User: The target is prokineticin 2 from Myotis: ACNDDFQCVGNTCCAVSIWIRGLRLCTPMGRAGDSCHPRSRKVPFFGRRMLHTCPCMPGLACSRAAVNRFVCLARK
The starting nanobody is: QVQLQESGGGLVQAGGSLRLSCAASGNFLRHYGVGWYRQAPGKEREFVAGIINSGIYYADSVKGRFTISRDNAKNTVYLQMNSLKPEDTAVYYCAAYDLLTDEWYWGQGTQVTVSS

This is the structural model for those sequences.
């Protein structure tokens, strides 16, 4: 469990669990092909994240793949 | 939108194993958080196991005994249940969560009964 990004190490962020109400977990940053949210704040976020996923790994951007789908892809 | 269909439930003796399957149609599960919940009579529905992107999560009560996995080619998620206990008796529901719209989609449930 965690309250903010500073309690998470490596390439993780403190995201809201979809599984258990009231729980936040150190969650891996998005890898290529992972689902992402286009409005996710950069790591480290100094507040409490309200999203269930983390930003994409460095070198990847959260790109639109379809109308309601965003995925982490290499920048270019 | 996604439609979910569970299978694999049944009656098993304590210490036994079952494998639940959840097949999806309408959309690809790779775009959702997917998992399993269960509900025993007179109790609230509780989280069992889930997958979101590369993350895999388990409730403490099932850690080490249950394994969740996903086959994206078959658009299916599985729950391998080992070392079953009478306390695992419940209706097991497959669930999918759309990470962009915050909408939940649920299967109809499959009964798992573990006899002593």
């Amino acid at each position: 469990a965690c309250n903010d990004d500073f309690q998470c190490v490596g390439n993780t962020c403190c995201a809201v669990s979809i599984w258990i109400r009231g729980l936040r977990l150190c969650t891996p940053m998005g890898r290529a092909g992972d689902s992402c949210h286009p409005r996710s704040r950069k790591v480290p976020f100094f507040g409490r994240r309200m999203l269930h996923t983390c930003p994409c790994m460095p070198g990847l951007a959260c790109s639109r793949a379809a109308v309601n789908r965003f995925v982490c892809l290499a920048r270019k | 939108q996604v439609q979910l269909q569970e299978s694999g439930g049944g009656l098993v003796q304590a210490g036994g194993s079952l494998r639940l399957s959840c097949a999806a149609s309408g959309n690809f599960l790779r775009h959702y958080g997917v998992g399993w919940y269960r509900q025993a009579p007179g109790k609230e529905r509780e989280f069992v196991a889930g997958i979101i992107n590369s993350g895999i999560y388990y409730a403490d009560s099932v850690k080490g005994r249950f394994t969740i996995s996903r086959d994206n080619a078959k658009n299916t998620v599985y729950l391998q249940m080992n070392s079953l206990k009478p306390e695992d008796t419940a209706v097991y529901y497959c669930a999918a969560y759309d990470l962009l719209t915050d909408e939940w989609y649920w299967g109809q449930g499959t009964q798992v009964t573990v006899s002593s």
Where do they meet?

Reply: The site spans a hydrophobic target loop at I18, W19 and I20, a strand at G33 to S35, and patches around H52 and R69. Both chains are numbered sequentially, without antibody numbering. All structures and binding changes here are computed, with no measurement to confirm them.

User: Binder Y32 grazes target R69, and Y57 rests on target W19 and L25. What does Y32F/Y57N do?

Reply: Predicted binding is essentially unchanged, so the start remains the template, the design that replacements build on. F32 has no stable partner, N57 keeps only target W19, and binder I52 leaves it. The lost contacts seem dispensable here.

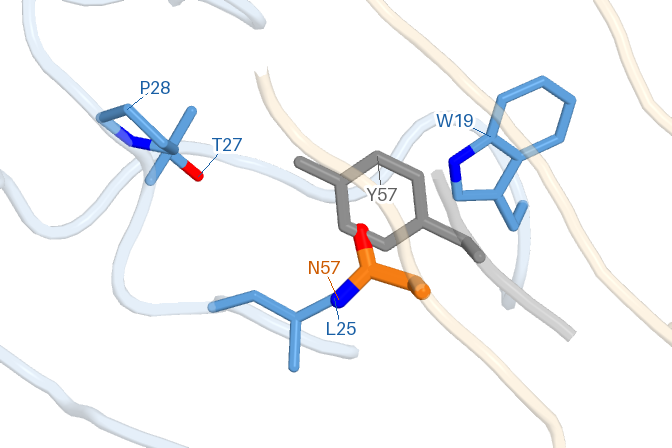
Y57N near target W19 and L25, with the old side chain gray, the new orange and target residues blue. Throughout, dashed lines are the polar contacts of just the one model drawn; a bond that most other predictions lack is treated as absent in the text.

User: What about H31W/G33A? H31 lies against target R69, and G33 skims target I18 and W19.

Reply: A predicted gain makes this the template. W31 spans target R69 and V71, while A33 settles against target I18 and W19. Added nonpolar contact probably helps, though neither replacement is isolated.

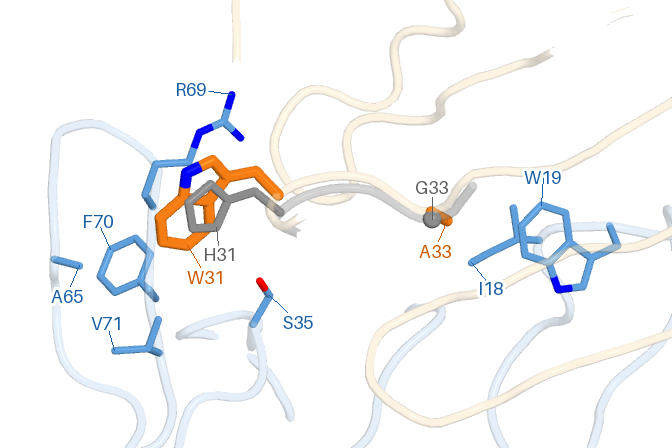
H31W/G33A with target I18, W19, R69 and V71.

User: Y32 now hydrogen-bonds to target R69, and G35 brushes target W19. How does Y32I/G35R fare?

Reply: The predicted loss is large, with no reliable binding arrangement. Isoleucine lacks the bonding hydroxyl, and arginine may crowd target W19.

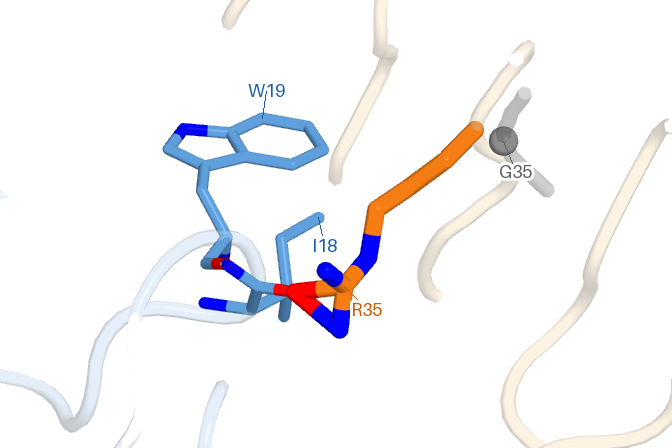
G35R beside target I18 and W19.

User: And V34G/S54F/D98F? V34 grazes target W19, S54 hydrogen-bonds to target R31, and D98 forms a salt bridge with target R69.

Reply: The predicted effect is strongly negative, and no dependable complex emerges. Phenylalanine can supply neither polar interaction, and glycine may loosen the binder's fold.

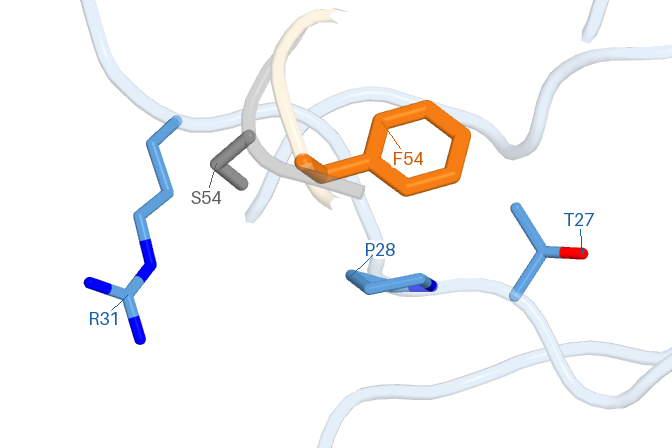
S54F near target P28 and R31.

User: R30 hydrogen-bonds to the target backbone at G33, and N53 does so at S35 while touching target D34. What about R30S/N53F?

Reply: The modelled interaction gets much weaker, leaving the binder's placement uncertain. Serine is probably too short to replace arginine, and phenylalanine's side chain cannot hydrogen-bond to the strand.

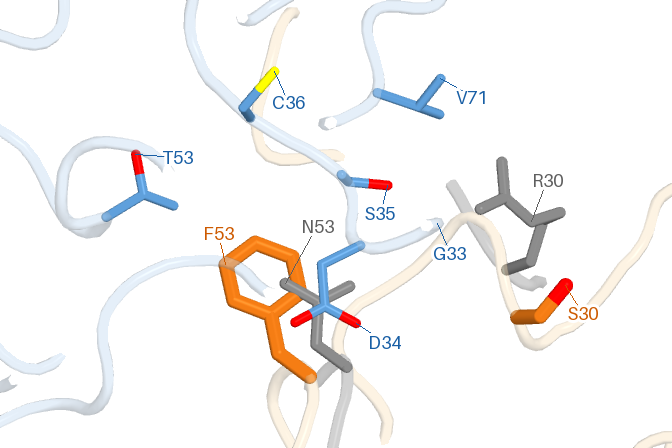
R30S/N53F alongside target G33, D34 and S35.

User: Take W31Y/V34F/N53S. W31 covers target R69 and V71, V34 skims target W19, and N53 meets target D34 and S35.

Reply: That gives a predicted loss. Y31 misses target V71, S53 keeps the backbone bond but leaves target D34, and F34 adds little contact. The smaller side chains at 31 and 53 may cover too little surface.

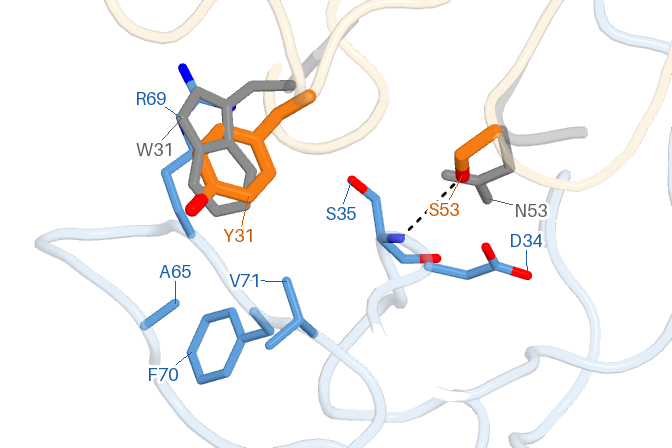
W31Y/N53S with target D34, S35, R69 and V71.

User: What of W31Q/G35V/Y57M? W31 sits on target R69 and V71, G35 grazes target W19, and Y57 contacts target W19 and L25.

Reply: A large loss is predicted, without a trustworthy structure. Removing aromatic surface or adding bulk near target W19 could be responsible.

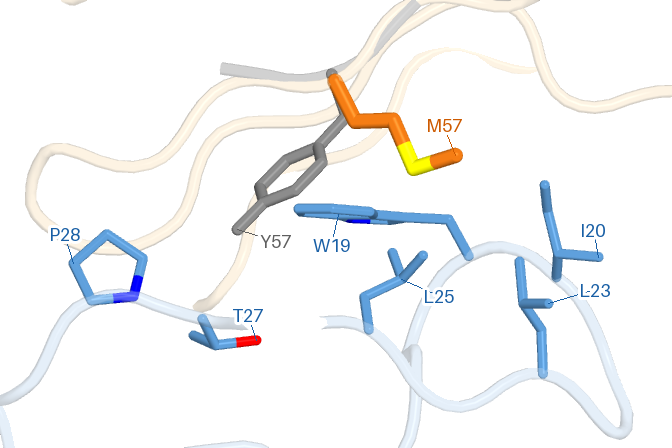
Y57M near target W19 and L25.

User: A33 nestles against target I18 and W19, and S54 bonds to target R31. What happens with A33V/S54I?

Reply: The modelled interaction becomes far weaker. Both keep their neighbours, but I54 cannot hydrogen-bond. Binder Y37 also loses its bond to the target W19 backbone, and binder F47 leaves target I20. Valine may wedge that loop away.

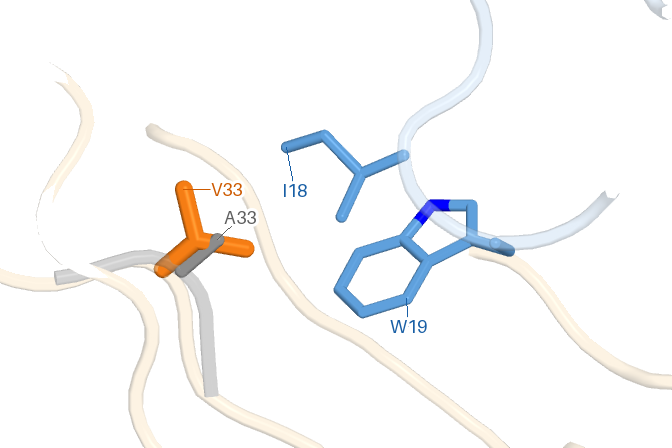
A33V against target I18 and W19.

User: And V34A/Y57P, where V34 brushes target W19 and Y57 lies on target W19 and L25?

Reply: The predicted effect is negative. A34 remains marginal and P57 retains only target W19. Binder A33, I52 and L99 all leave target I18, despite new contacts elsewhere, so proline or a smaller core residue may shift the binding face.

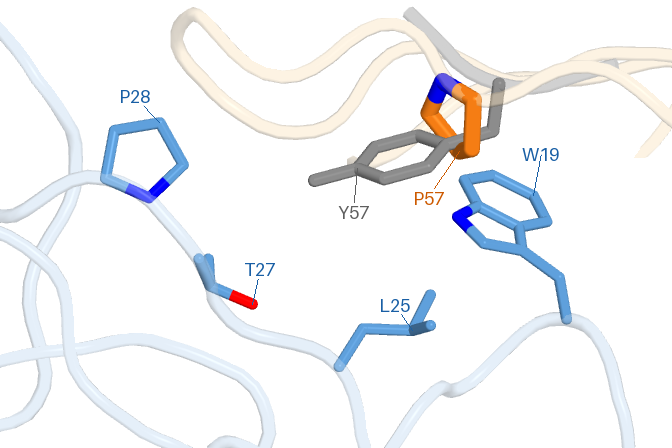
Y57P beside target W19 and L25.

User: G55 has no stable partner, while L99 touches target I18, H52 and T53. What does G55A/L99I do?

Reply: The modelled interaction gets stronger, and this variant becomes the template. I99 contacts target C36 and T53, while A55 still has no lasting contact. The contacts alone don't explain the gain.

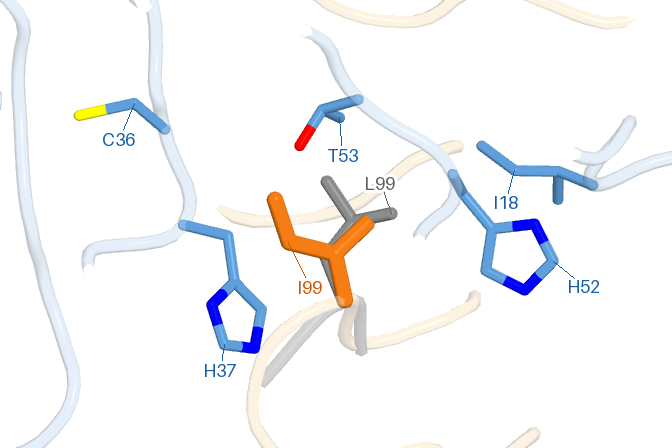
L99I among target I18, C36, H52 and T53.

User: Consider R30N/I99P/L100V. R30 bonds to target G33 and S35, I99 meets target C36 and T53, and L100 rests on target H37, N68 and F70.

Reply: It brings a large predicted loss. N30 turns to target N68 and R69, and binder W31 loses its packing. P99 keeps target T53 and bonds through its backbone to target H37, but V100 hardly reaches the target. Releasing the strand and thinning the packing probably both cost.

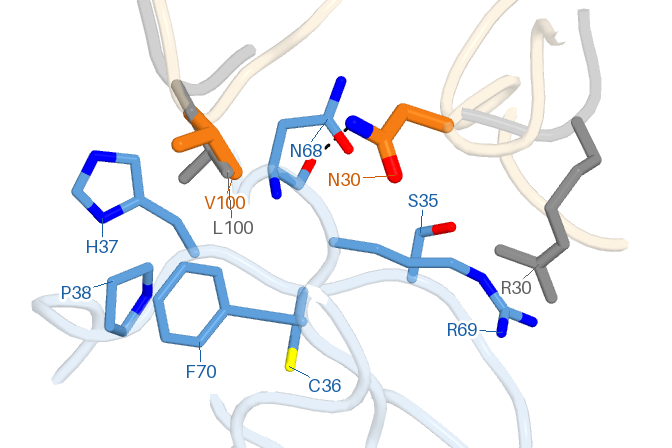
R30N/L100V with target S35, H37, N68, R69 and F70.

User: How about W31Y/Y97I? W31 covers target R69 and V71; Y97 touches target I18 and H52, hydrogen-bonding to the latter.

Reply: The modelled interaction weakens. Y31 again misses target V71, and I97 contacts target I18 and W19 but not H52. Large aromatics seem to fit better, even though binder D102 picks up a bond to target H52.

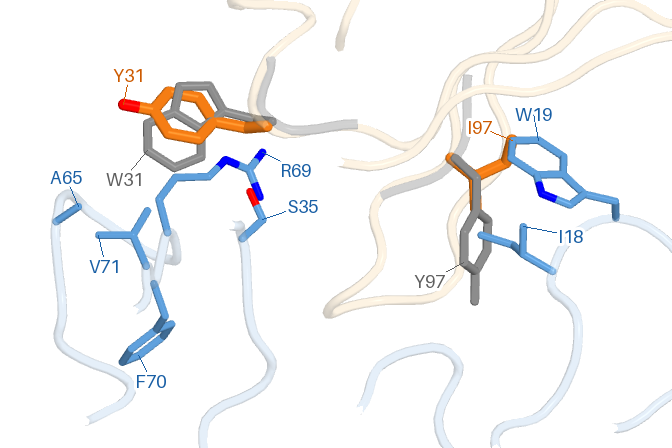
W31Y/Y97I with target I18, W19, R69 and V71.

User: G35 skims target W19, and D98 pairs with target R69. What follows from G35I/D98E?

Reply: The predicted effect is sharply negative. E98 keeps the salt bridge and I35 presses on target W19, but binder I99 loses target C36 and T53. Bulk at binder position 35 may push the partners out of register.

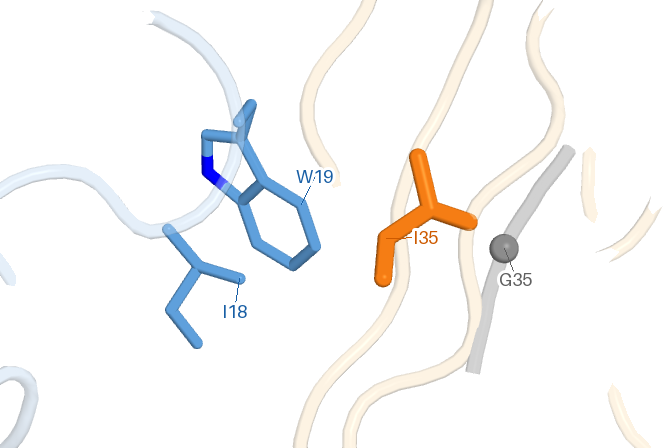
G35I next to target I18 and W19.

User: And Y32I/A33K? Y32 bonds to target R69, and A33 sits against target I18 and W19.

Reply: Predicted binding falls steeply, with no convincing placement. Lysine probably brings too much length and charge to that hydrophobic loop, while isoleucine forfeits the hydroxyl.

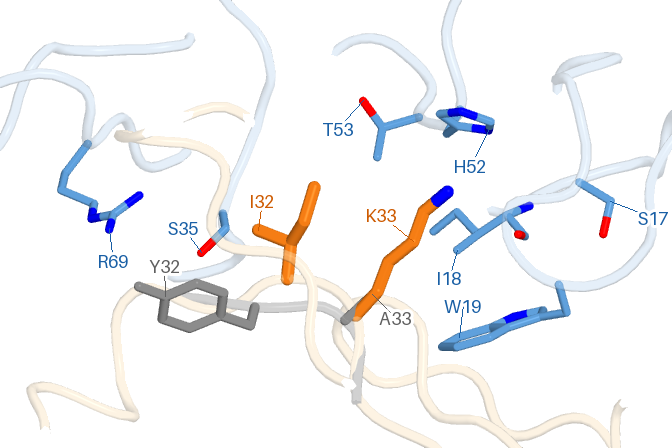
Y32I/A33K laid onto the earlier design's pose, near target I18, W19 and R69.

User: R30 bonds to target G33 and S35, while S54 now just grazes target R31. What about R30T/S54I?

Reply: A loss is predicted. T30 bonds through its backbone to target R69, and I54 leans on target R31. Binder D98 loses its salt bridge and W31 leaves target V71, suggesting that R30 helps position its neighbours.

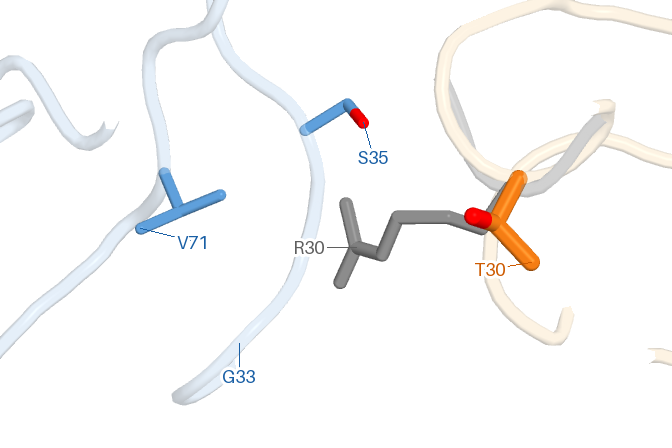
R30T near target G33, S35 and V71.

User: What does N27E/V34T/L100I do? N27 brushes target R69, V34 skims target W19, and L100 contacts target H37, N68 and F70.

Reply: The predicted effect is positive, making this the template. E27 forms a salt bridge with target R69, while T34 and I100 keep their predecessors' contacts. The charge pair is a plausible cause, though it is not tested alone.

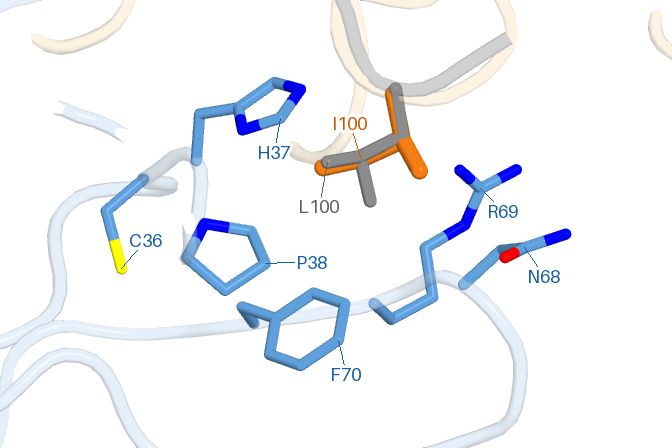
L100I among target H37, N68 and F70.

User: And Y32F/Y97L/I99F? Y32 bonds to target R69, Y97 engages target I18 and H52, and I99 touches target C36 and T53.

Reply: The modelled interaction gets weaker. F32 only grazes target R69, and L97 keeps just target I18. F99 adds target S35, but binder I100 leaves target F70. Losing the tyrosine hydrogen bonds probably contributes.

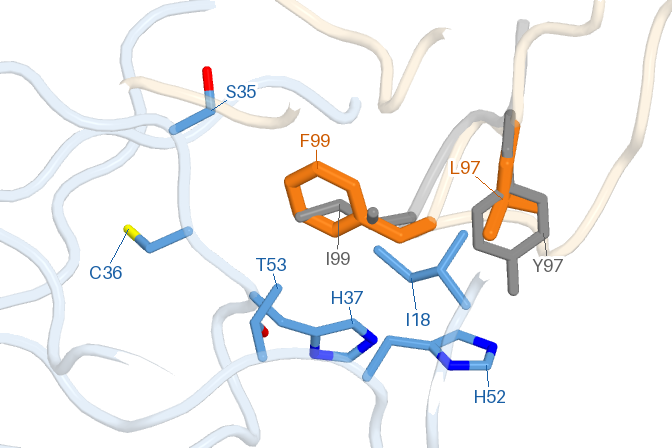
Y97L/I99F with target I18, S35, H52 and T53.

User: R30 bonds to target G33 and S35, I51 grazes target W19, and D98 pairs with target R69. How does R30H/I51Y/D98P fare?

Reply: It shows a large predicted loss. H30 preserves the strand bonds and Y51 stays peripheral, but P98 loses the salt bridge and binder Y32 loses its bond to target R69. A poorer hold on that arginine is a likely contributor.

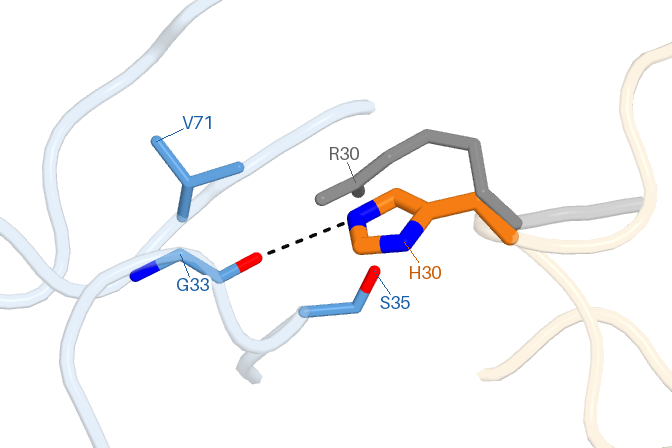
R30H beside target G33 and S35.

User: Which design comes out best overall?

Reply: The template carrying N27E/H31W/G33A/V34T/G55A/L99I/L100I, with a confidently modelled interface and a large predicted gain over the start: QVQLQESGGGLVQAGGSLRLSCAASGEFLRWYATGWYRQAPGKEREFVAGIINSAIYYADSVKGRFTISRDNAKNTVYLQMNSLKPEDTAVYYCAAYDIITDEWYWGQGTQVTVSS

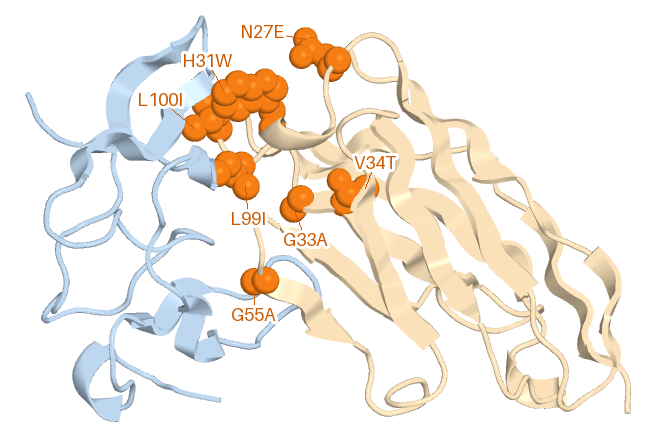
The whole final complex, target pale blue and binder pale orange, with side chains that differ from the start as orange spheres.

User: What does this target want from a binder?

Reply: The predictions favor surrounding target R69 with acidic binder E27 and D98, the hydroxyl of Y32, and the broad ring of W31, which also reaches target V71. At the target's I18 to I20 loop, they favor binder aromatics Y37, F47 and Y97, the last also bonding to target H52, alongside small A33 and G35. The target's G33 to S35 strand suits hydrogen-bonding binder residues such as R30 and N53, and isoleucines suit binder positions 99 and 100.

Because replacements come in groups, these individual preferences are inferences. The predictions argue against exceeding alanine at binder position 33 or glycine at 35, shrinking W31, or removing the polar groups that hold the target's strand, H52 and R69.